The target was a Nudix hydrolase domain-containing protein from Flavobacteriales, possibly a single domain of it.

Target sequence: MSFCYGYREVLAAGCVVRNREGAYLWIERNGKWDLAKGKVEPDEKIEDAAVREVEEETGIGQLTLTGDLGKTYHTYEENGVPILKITFWFLAEHAGGNTPGAPQTIEGITGVHWLPAPVPAAVRNGAYPSILALMDRATAKASKG

Starting minibinder: QPLSDEEKKELLESFADEEFPDYEPEDPADPDDPLSDLFPPGIEIEDEDGNLYRVLGALRFKSKDGTVYVVMVEEIQ

Co-folded model of the target and the binder:
């Protein structure tokens, strides 16, 4: 059976960031393990938004985009308004090692961590399924490349 | 029994007319525009409860409430 739904658009961008040690950049937000991402600003290129949001949310810079990881699609309600968030994801390389992060607390981020792949069970159990699937795509590309 | 692409478009447009009376459908003409392929075949939407919906068709347009989508979906278990 098919249905129609209406949603307000939210466009977002973020990165799966890998460092020289082969670790990946994770954040803690609202009691969940997540990746850095945020809304694309007016007249901003999607790729620029992805880099900017990682730097703002984590304090981690020196990023080079190395691949396109596709999009994720999530719905939620905010103040009674149905929203479809479409997030554009990129693979990025951080030029440094396990550079300490600076969580952007105003955005609800409580931790910034460099973690190995595969992640510990506690992280896997505390992450959204779509983020885990995205990480699987990112690590598969890194193995080939 | 599956709806044709034309029938899906007609249903989507009818729903959009009812829900968003000021809508103006956008026509993505540039294949290099990252917004031109927002809903490739087989993509799925996840809601807050983890339910999955397969997208069968979508319209993107402007309304007084900003940029909106009307999507036609089927439930996945």
């Amino acid at each position: 059976m098919s249905f129609c739904y209406g949603y307000r658009e939210v466009l977002a961008a973020g990165c799966v960031v890998r460092n020289r040690e082969g670790a990946y950049l994770w954040i803690e937000r609202n009691g969940k393990w997540d990746l850095a991402k945020g809304k694309v600003e007016p007249d901003e290129k999607i790729e620029d938004a992805a880099v900017r949001e990682v730097e703002e949310e984590t304090g981690i810079g020196q990023l080079t985009l190395t691949g396109d990881l596709g999009k994720t699609y999530h719905t939620y309600e905010e103040n009674g308004v149905p929203i479809l968030k479409i997030t554009f994801w990129f693979l990025a390389e951080h030029a440094g090692g396990n550079t300490p992060g600076a969580p952007q607390t105003i955005e609800g981020i409580t931790g910034v961590h460099w973690l190995p792949a595969p992640v510990p069970a506690a992280v896997r159990n505390g992450a959204y399924p779509s983020i885990l699937a995205l990480m699987d795509r990112a690590t598969a590309k890194a193995s080939k490349g | 029994q599956p709806l044709s692409d034309e029938e899906k478009k007609e249903l989507l447009e009818s729903f959009a007319d009812e829900e968003f009376p000021d809508y103006e459908p956008e026509d993505p003409a540039d294949p290099d525009d990252p917004l031109s392929d927002l809903f490739p075949p087989g993509i799925e939407i996840e809601d807050e409860d983890g339910n999955l919906y397969r997208v069968l068709g979508a319209l993107r347009f402007k309304s007084k409430d900003g940029t909106v989508y009307v999507v036609m979906v089927e439930e996945i278990q």

All structures and changes in binding described here came from computation, not measurement.

Trial 1 made the mutation V71I, and predicted binding was unchanged. Position 71 lay on the binder's fourth strand, where valine formed backbone hydrogen bonds with target Tyr5 and packed against target Tyr7. Isoleucine did the same. Both are β-branched residues well suited to strands, and the extra carbon found no new partner. The starting design stayed on as the parent, the best design so far.

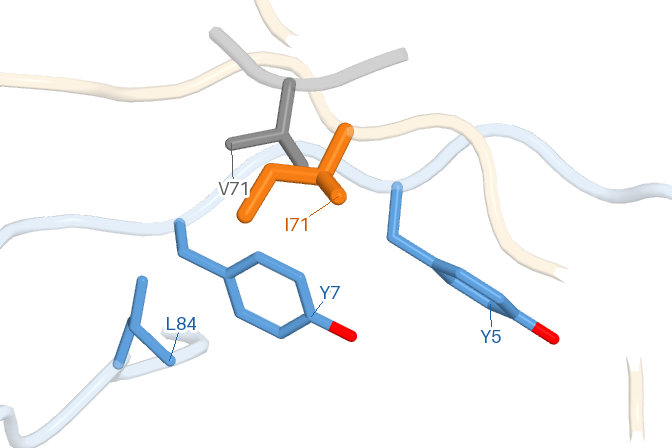
V71I beside target Tyr5, Tyr7 and Leu84, with the old side chain in gray, the new one in orange and target residues in blue. In every panel, a dashed line is a polar contact in that particular model; the discussion ignores those that don't recur across predictions.

Trial 2 combined P34L, L38A and V73A, again with no real change in predicted binding. Binder loop position 34 had no steady contact with the target before or after. Alanine at 38 kept the backbone hydrogen bond to target Tyr73 but gave up leucine's packing on Lys71, Ile86 and Phe88. On the fourth strand, the binder's Ala73 stayed paired with target Phe3 and packed on it instead of Tyr5. Binder Glu46 also picked up contacts with target Tyr128 and Ser130, so gains may have offset losses. The parent was kept.

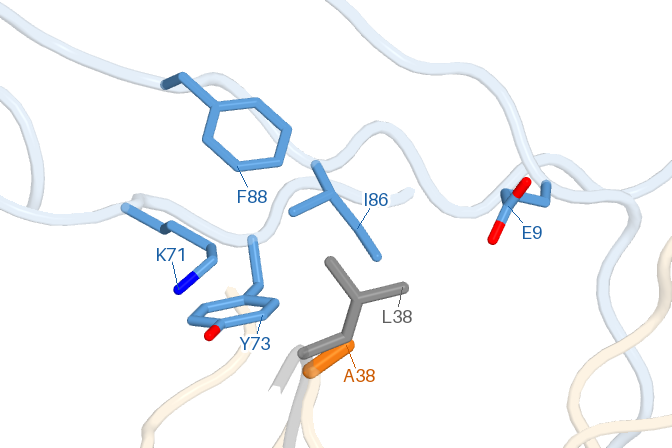
L38A with target Glu9, Lys71, Tyr73, Ile86 and Phe88.

In trial 3, E48Q, Y69F and V71W together were predicted to impair binding severely. The model could no longer place the binder reliably, leaving no new contacts to inspect. In the parent, Glu48 had packed on target Tyr76 and hydrogen-bonded to the backbone of Glu77, while Tyr69 had hydrogen-bonded to target Glu9. Phenylalanine lacks tyrosine's hydroxyl, and tryptophan added considerable bulk at 71, but the blame could not be divided among the mutations.

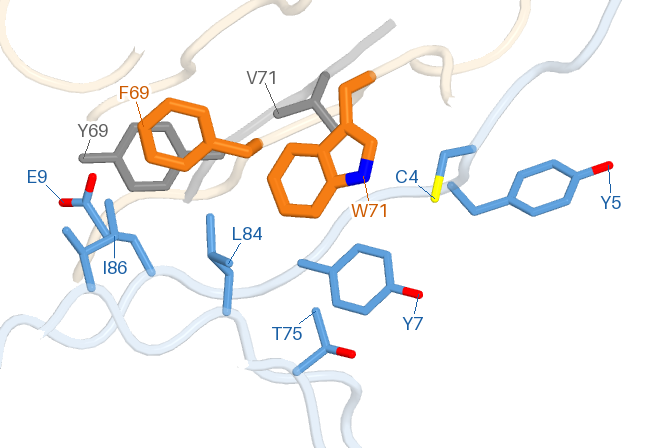
Y69F and V71W with target Cys4, Tyr5, Tyr7, Glu9, Thr75, Leu84 and Ile86.

Trial 4 tested V71F, which was expected to hurt. The ring kept valine's packing on target Tyr7 and reached Leu84, but its backbone hydrogen bonding moved from Tyr5 to Cys4. Binder Phe15 and Phe20 also lost their contacts with target Cys4 and Gly6. A ring here probably fitted only by disturbing the paired strands, which the smaller isoleucine had not done.

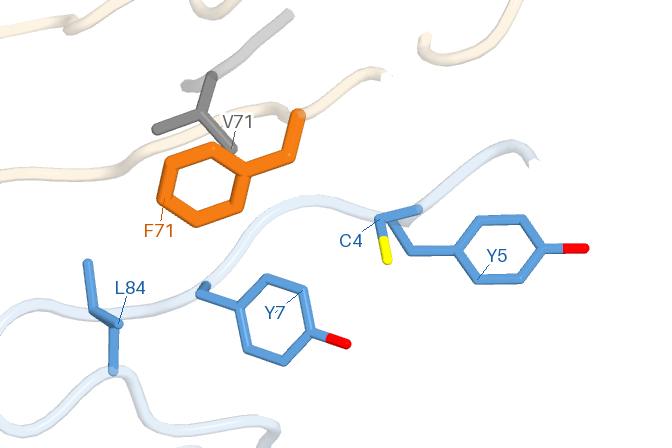
V71F with target Cys4, Tyr5, Tyr7 and Leu84.

With D37Q in trial 5, predicted binding was reduced. Asp37, in a binder loop, had only grazed target Lys71. Glutamine gained a hydrogen bond to that lysine through its backbone, while the binder's nearby Leu35 and Leu38 lost contact with target Leu11 and Ile86, respectively. Removing a negative charge near a lysine may have cost some attraction, or the loop may have settled less snugly.

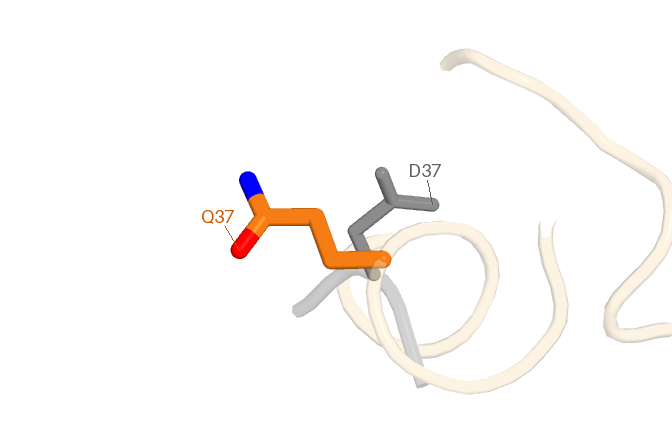
D37Q, with no target residue near enough to be drawn.

Trial 6 introduced L35Y, E44F and I45K, a set predicted to impair binding greatly. No trustworthy complex emerged. In the parent, the loop residue Leu35 had rested on target Leu11 and Phe88. On the binder's first strand, Glu44 had only brushed target Tyr73, whereas Ile45 had packed on Thr75 and Leu84. A charged lysine at that largely nonpolar site was a plausible culprit, as was a bulkier ring at 35, though neither was tested alone.

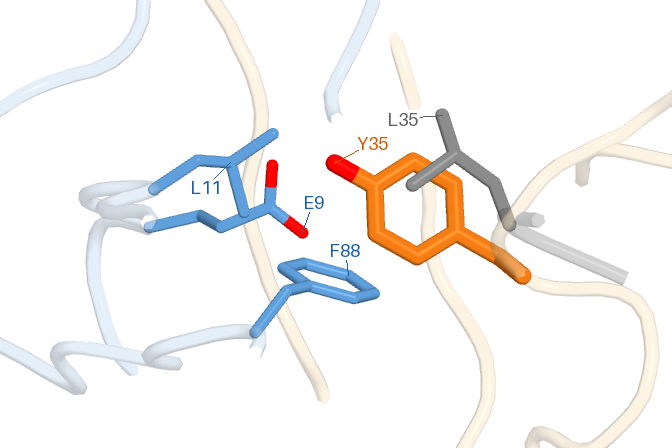
L35Y with target Glu9, Leu11 and Phe88.

For trial 7, D37Q returned alongside L38Y and D47E, and the combination was expected to hurt. Gln37 again bonded to target Lys71 through its backbone. Tyr38 held on to target Tyr73 and Phe88 but lacked leucine's packing on Lys71 and Ile86. Position 47, on the binder's first strand, hardly met the target as either acid. Since D37Q was unfavorable by itself, this result said little about the other mutations.

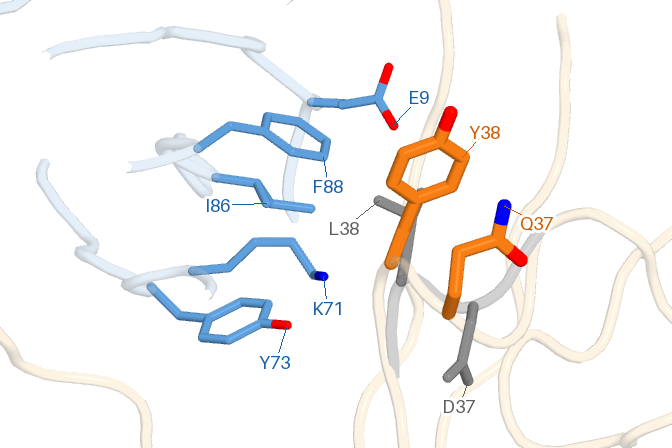
L38Y and D37Q with target Glu9, Lys71, Tyr73, Ile86 and Phe88.

Trial 8, E46T, left predicted binding about where it was. Glu46 paired the binder's first strand with target Tyr73 and Thr75 through backbone hydrogen bonds, and it packed on His74. Threonine preserved all of this despite being shorter and uncharged, suggesting that the backbone did most of the work here. The parent remained the starting design.

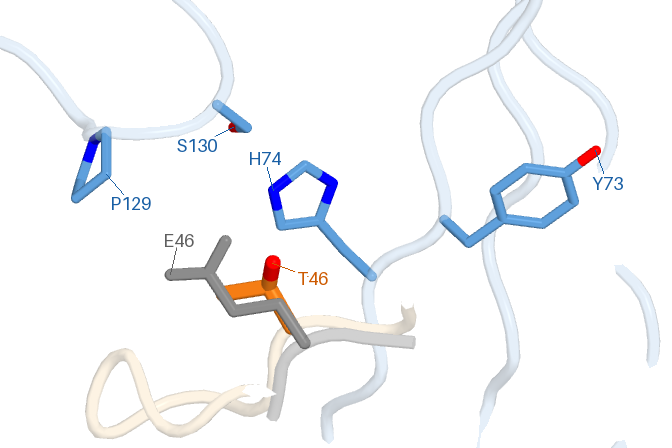
E46T with target Tyr73, His74, Pro129 and Ser130.

Trial 9 brought together I43N, V71Y and V73W, and predicted binding was sharply reduced. The binder's placement became too uncertain to read contacts from. Its loop residue Ile43 had packed on target Tyr73, and the two valines had lain along the target's N-terminal strand. Large aromatics may have crowded that pairing, as V71F had suggested, while asparagine took away a hydrophobic side chain. Their separate effects were unknown.

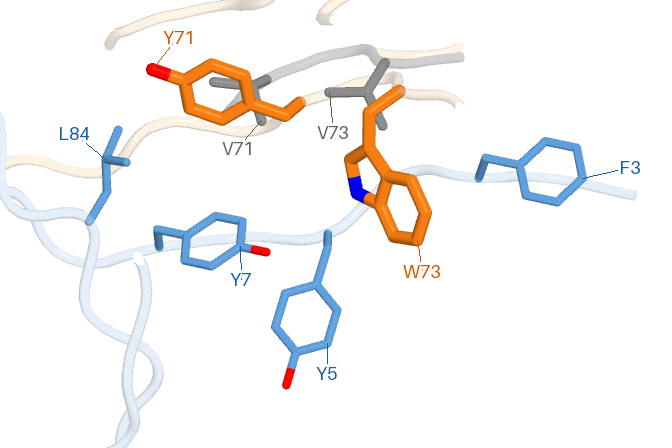
V71Y and V73W with target Phe3, Tyr5, Tyr7 and Leu84.

The mutations of trial 10, F15L, F20Y and R60N, were predicted to impair binding. In the binder's first helix, Phe15 had covered target Cys4 and Tyr5, but leucine reached only Cys4. Loop position 20 packed on target Gly6 with either ring. On the third strand, Arg60 had formed a salt bridge with target Glu9, and the short, neutral asparagine made no lasting contact. The lost charge pair and the reduced packing were both reasonable explanations.

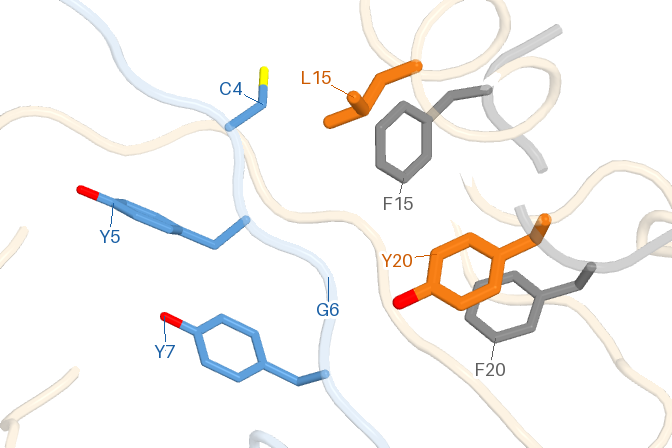
F15L and F20Y with target Cys4, Tyr5, Gly6 and Tyr7.

Trial 11 tried V71W alone, and it was expected to hurt. Tryptophan spread beyond target Tyr7 to Cys4, Thr75 and Leu84. As with phenylalanine, however, the backbone partner switched from Tyr5 to Cys4, and binder Phe15 lost its contact with Cys4. The salt bridge from binder Arg60 to target Glu9 also broke. More contact at one position apparently did not repay the disruption around it. This mutation may have contributed to the result of trial 3, although the predicted loss here was smaller.

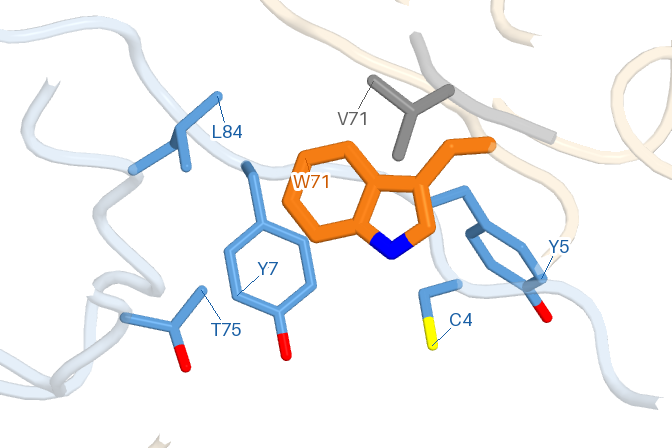
V71W with target Cys4, Tyr5, Tyr7, Thr75 and Leu84.

In trial 12, Y69W was predicted to improve binding. Like tyrosine, tryptophan at this fourth-strand position paired with the backbone of target Tyr7, hydrogen-bonded to Glu9, and packed on Glu9, Leu84 and Ile86. With the same partners, the contacts did not explain the gain. The indole may have covered the nonpolar patch more fully while still offering a hydrogen-bond donor. This design became the parent.

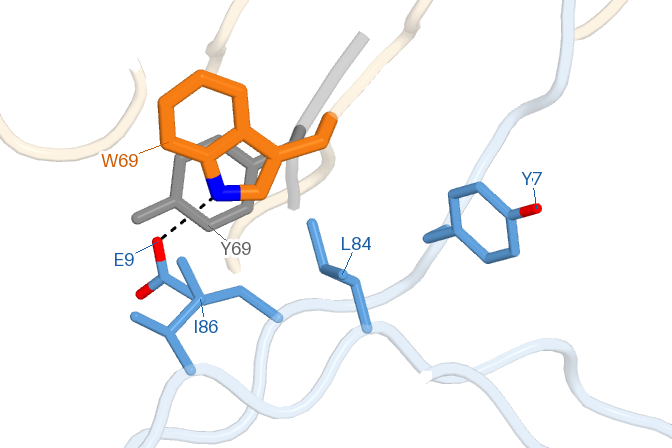
Y69W with target Tyr7, Glu9, Leu84 and Ile86.

Trial 13 added Y23F, V73L and E74V, and predicted binding was improved. Binder loop position 23 made no steady contact with either ring. Binder Val73 had paired with target Phe3 and packed on Tyr5, whereas Leu73 packed on Ser2 and Cys4. Glu74 had scarcely reached target Met1, but Val74 took over the backbone pairing with Phe3.

The fourth strand had slipped by one residue, so that binder Val68, Val70, Met72, Val74 and Ile76 now paired with target Glu9, Tyr7, Tyr5, Phe3 and Met1, respectively. Trp69 consequently packed on target Tyr7 and Arg8. Valine's preference for strands may have favored this register, though no mutation was isolated. All three were carried into the new parent.

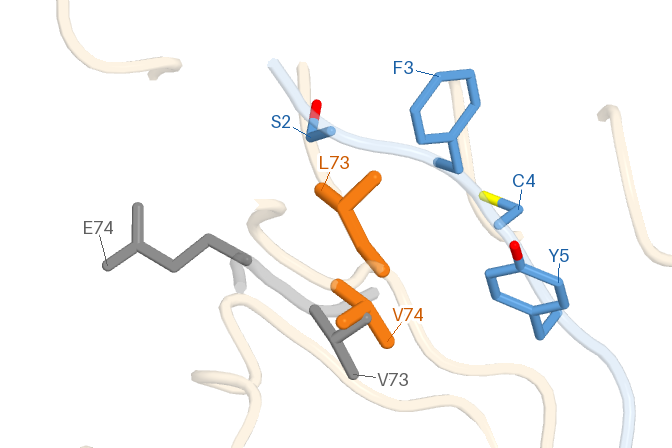
V73L and E74V with target Ser2, Phe3, Cys4 and Tyr5, with the old binder superimposed on the new pose.

Trial 14 made P40K, which was expected to hurt. Pro40, in a binder loop, had lightly touched target Tyr73, and lysine found no steady partner. The neighboring binder residues Leu38 and Phe39 both lost their hold on that tyrosine, while Pro34 and Leu35 made new contacts. Proline's rigidity had probably helped shape the loop, so the parent retained it.

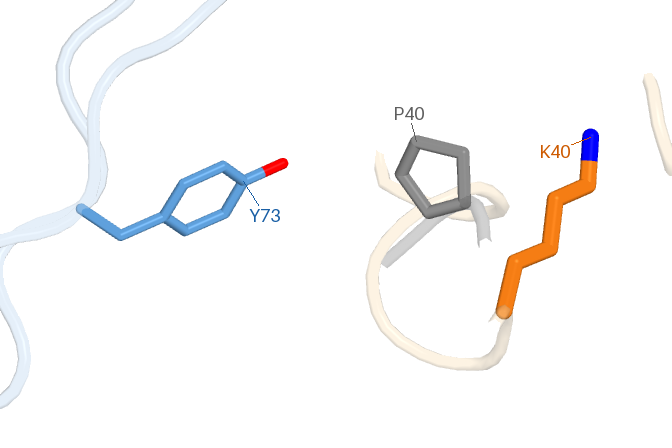
P40K with target Tyr73.

When E48L, V71A and V74T were combined in trial 15, predicted binding was greatly reduced. Binder Leu48 still packed on target Tyr76 but could not replace glutamate's hydrogen bond to the Glu77 backbone. Binder Thr74 bonded to the backbone of target Met1 instead of pairing with Phe3. Position 71, only marginally in contact in this parent, paired with target Tyr5 again as alanine. The binder had shifted, apparently toward its earlier strand register, and its Phe15 came off target Cys4 and Tyr5. No single mutation could be held responsible.

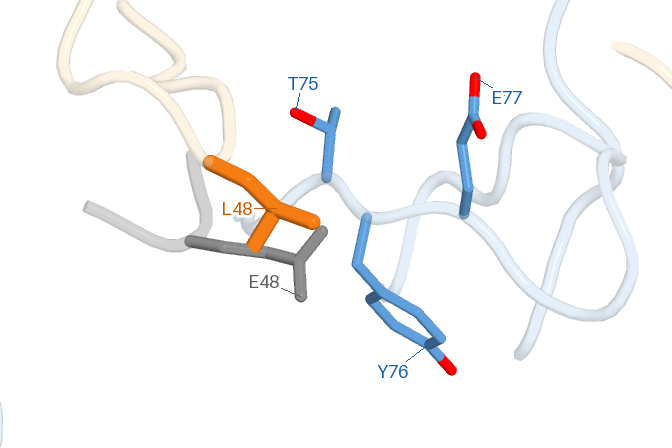
E48L with target Thr75, Tyr76 and Glu77.

Trial 16, I43D, was predicted to impair binding. Aspartate still touched target Tyr73, as isoleucine had, and even added a hydrogen bond to it. Elsewhere, binder Leu35 and Leu73 lost contact with target Leu11 and Ser2, respectively. The new bond probably did not offset the cost of stripping water from a charged group beside an aromatic ring.

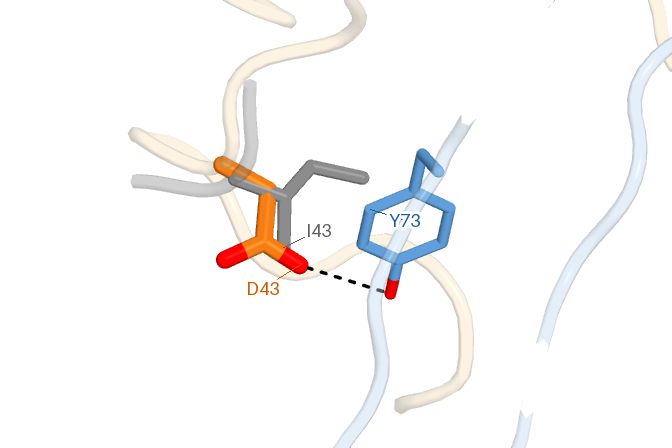
I43D with target Tyr73.

The best design overall was the one from trial 13, carrying Y23F, Y69W, V73L and E74V. It had a confidently modelled interface and was predicted to bind far better than the start.

Final sequence: QPLSDEEKKELLESFADEEFPDFEPEDPADPDDPLSDLFPPGIEIEDEDGNLYRVLGALRFKSKDGTVWVVMLVEIQ

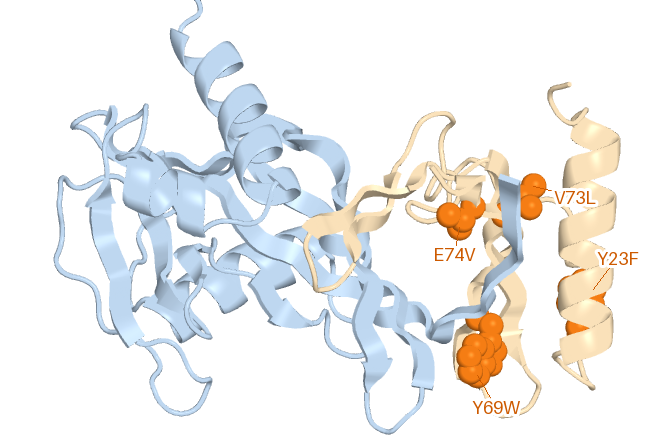
The final complex, with the target in pale blue, the binder in pale orange and the side chains that differ from the start as orange spheres.

Taken together, the predictions favored a binder that paired with two target strands. Binder positions 68 to 76 ran along target Met1 to Glu9 with mostly hydrophobic side chains, including Trp69 and the jointly introduced Leu73 and Val74. Binder position 46 paired with target Tyr73 and Thr75, and accepted either glutamate or threonine.

Around those strands, the favored design placed binder Phe15 over target Cys4 and Tyr5, and used hydrophobic residues at 35, 38, 39, 43 and 45 to cover target Leu11, Tyr73, Thr75, Leu84, Ile86 and Phe88. Position 38 tolerated alanine in one combination. The binder kept Arg60 opposite target Glu9 and Glu48 near the target's Glu77 backbone, though neither was tested alone.

The predictions argued against large aromatics at binder position 71, at least in the starting register, and against aspartate at 43, glutamine at 37 and lysine in place of Pro40. Each of these made some new contact possible, but the models preferred designs that left the strand pairing and loop packing intact.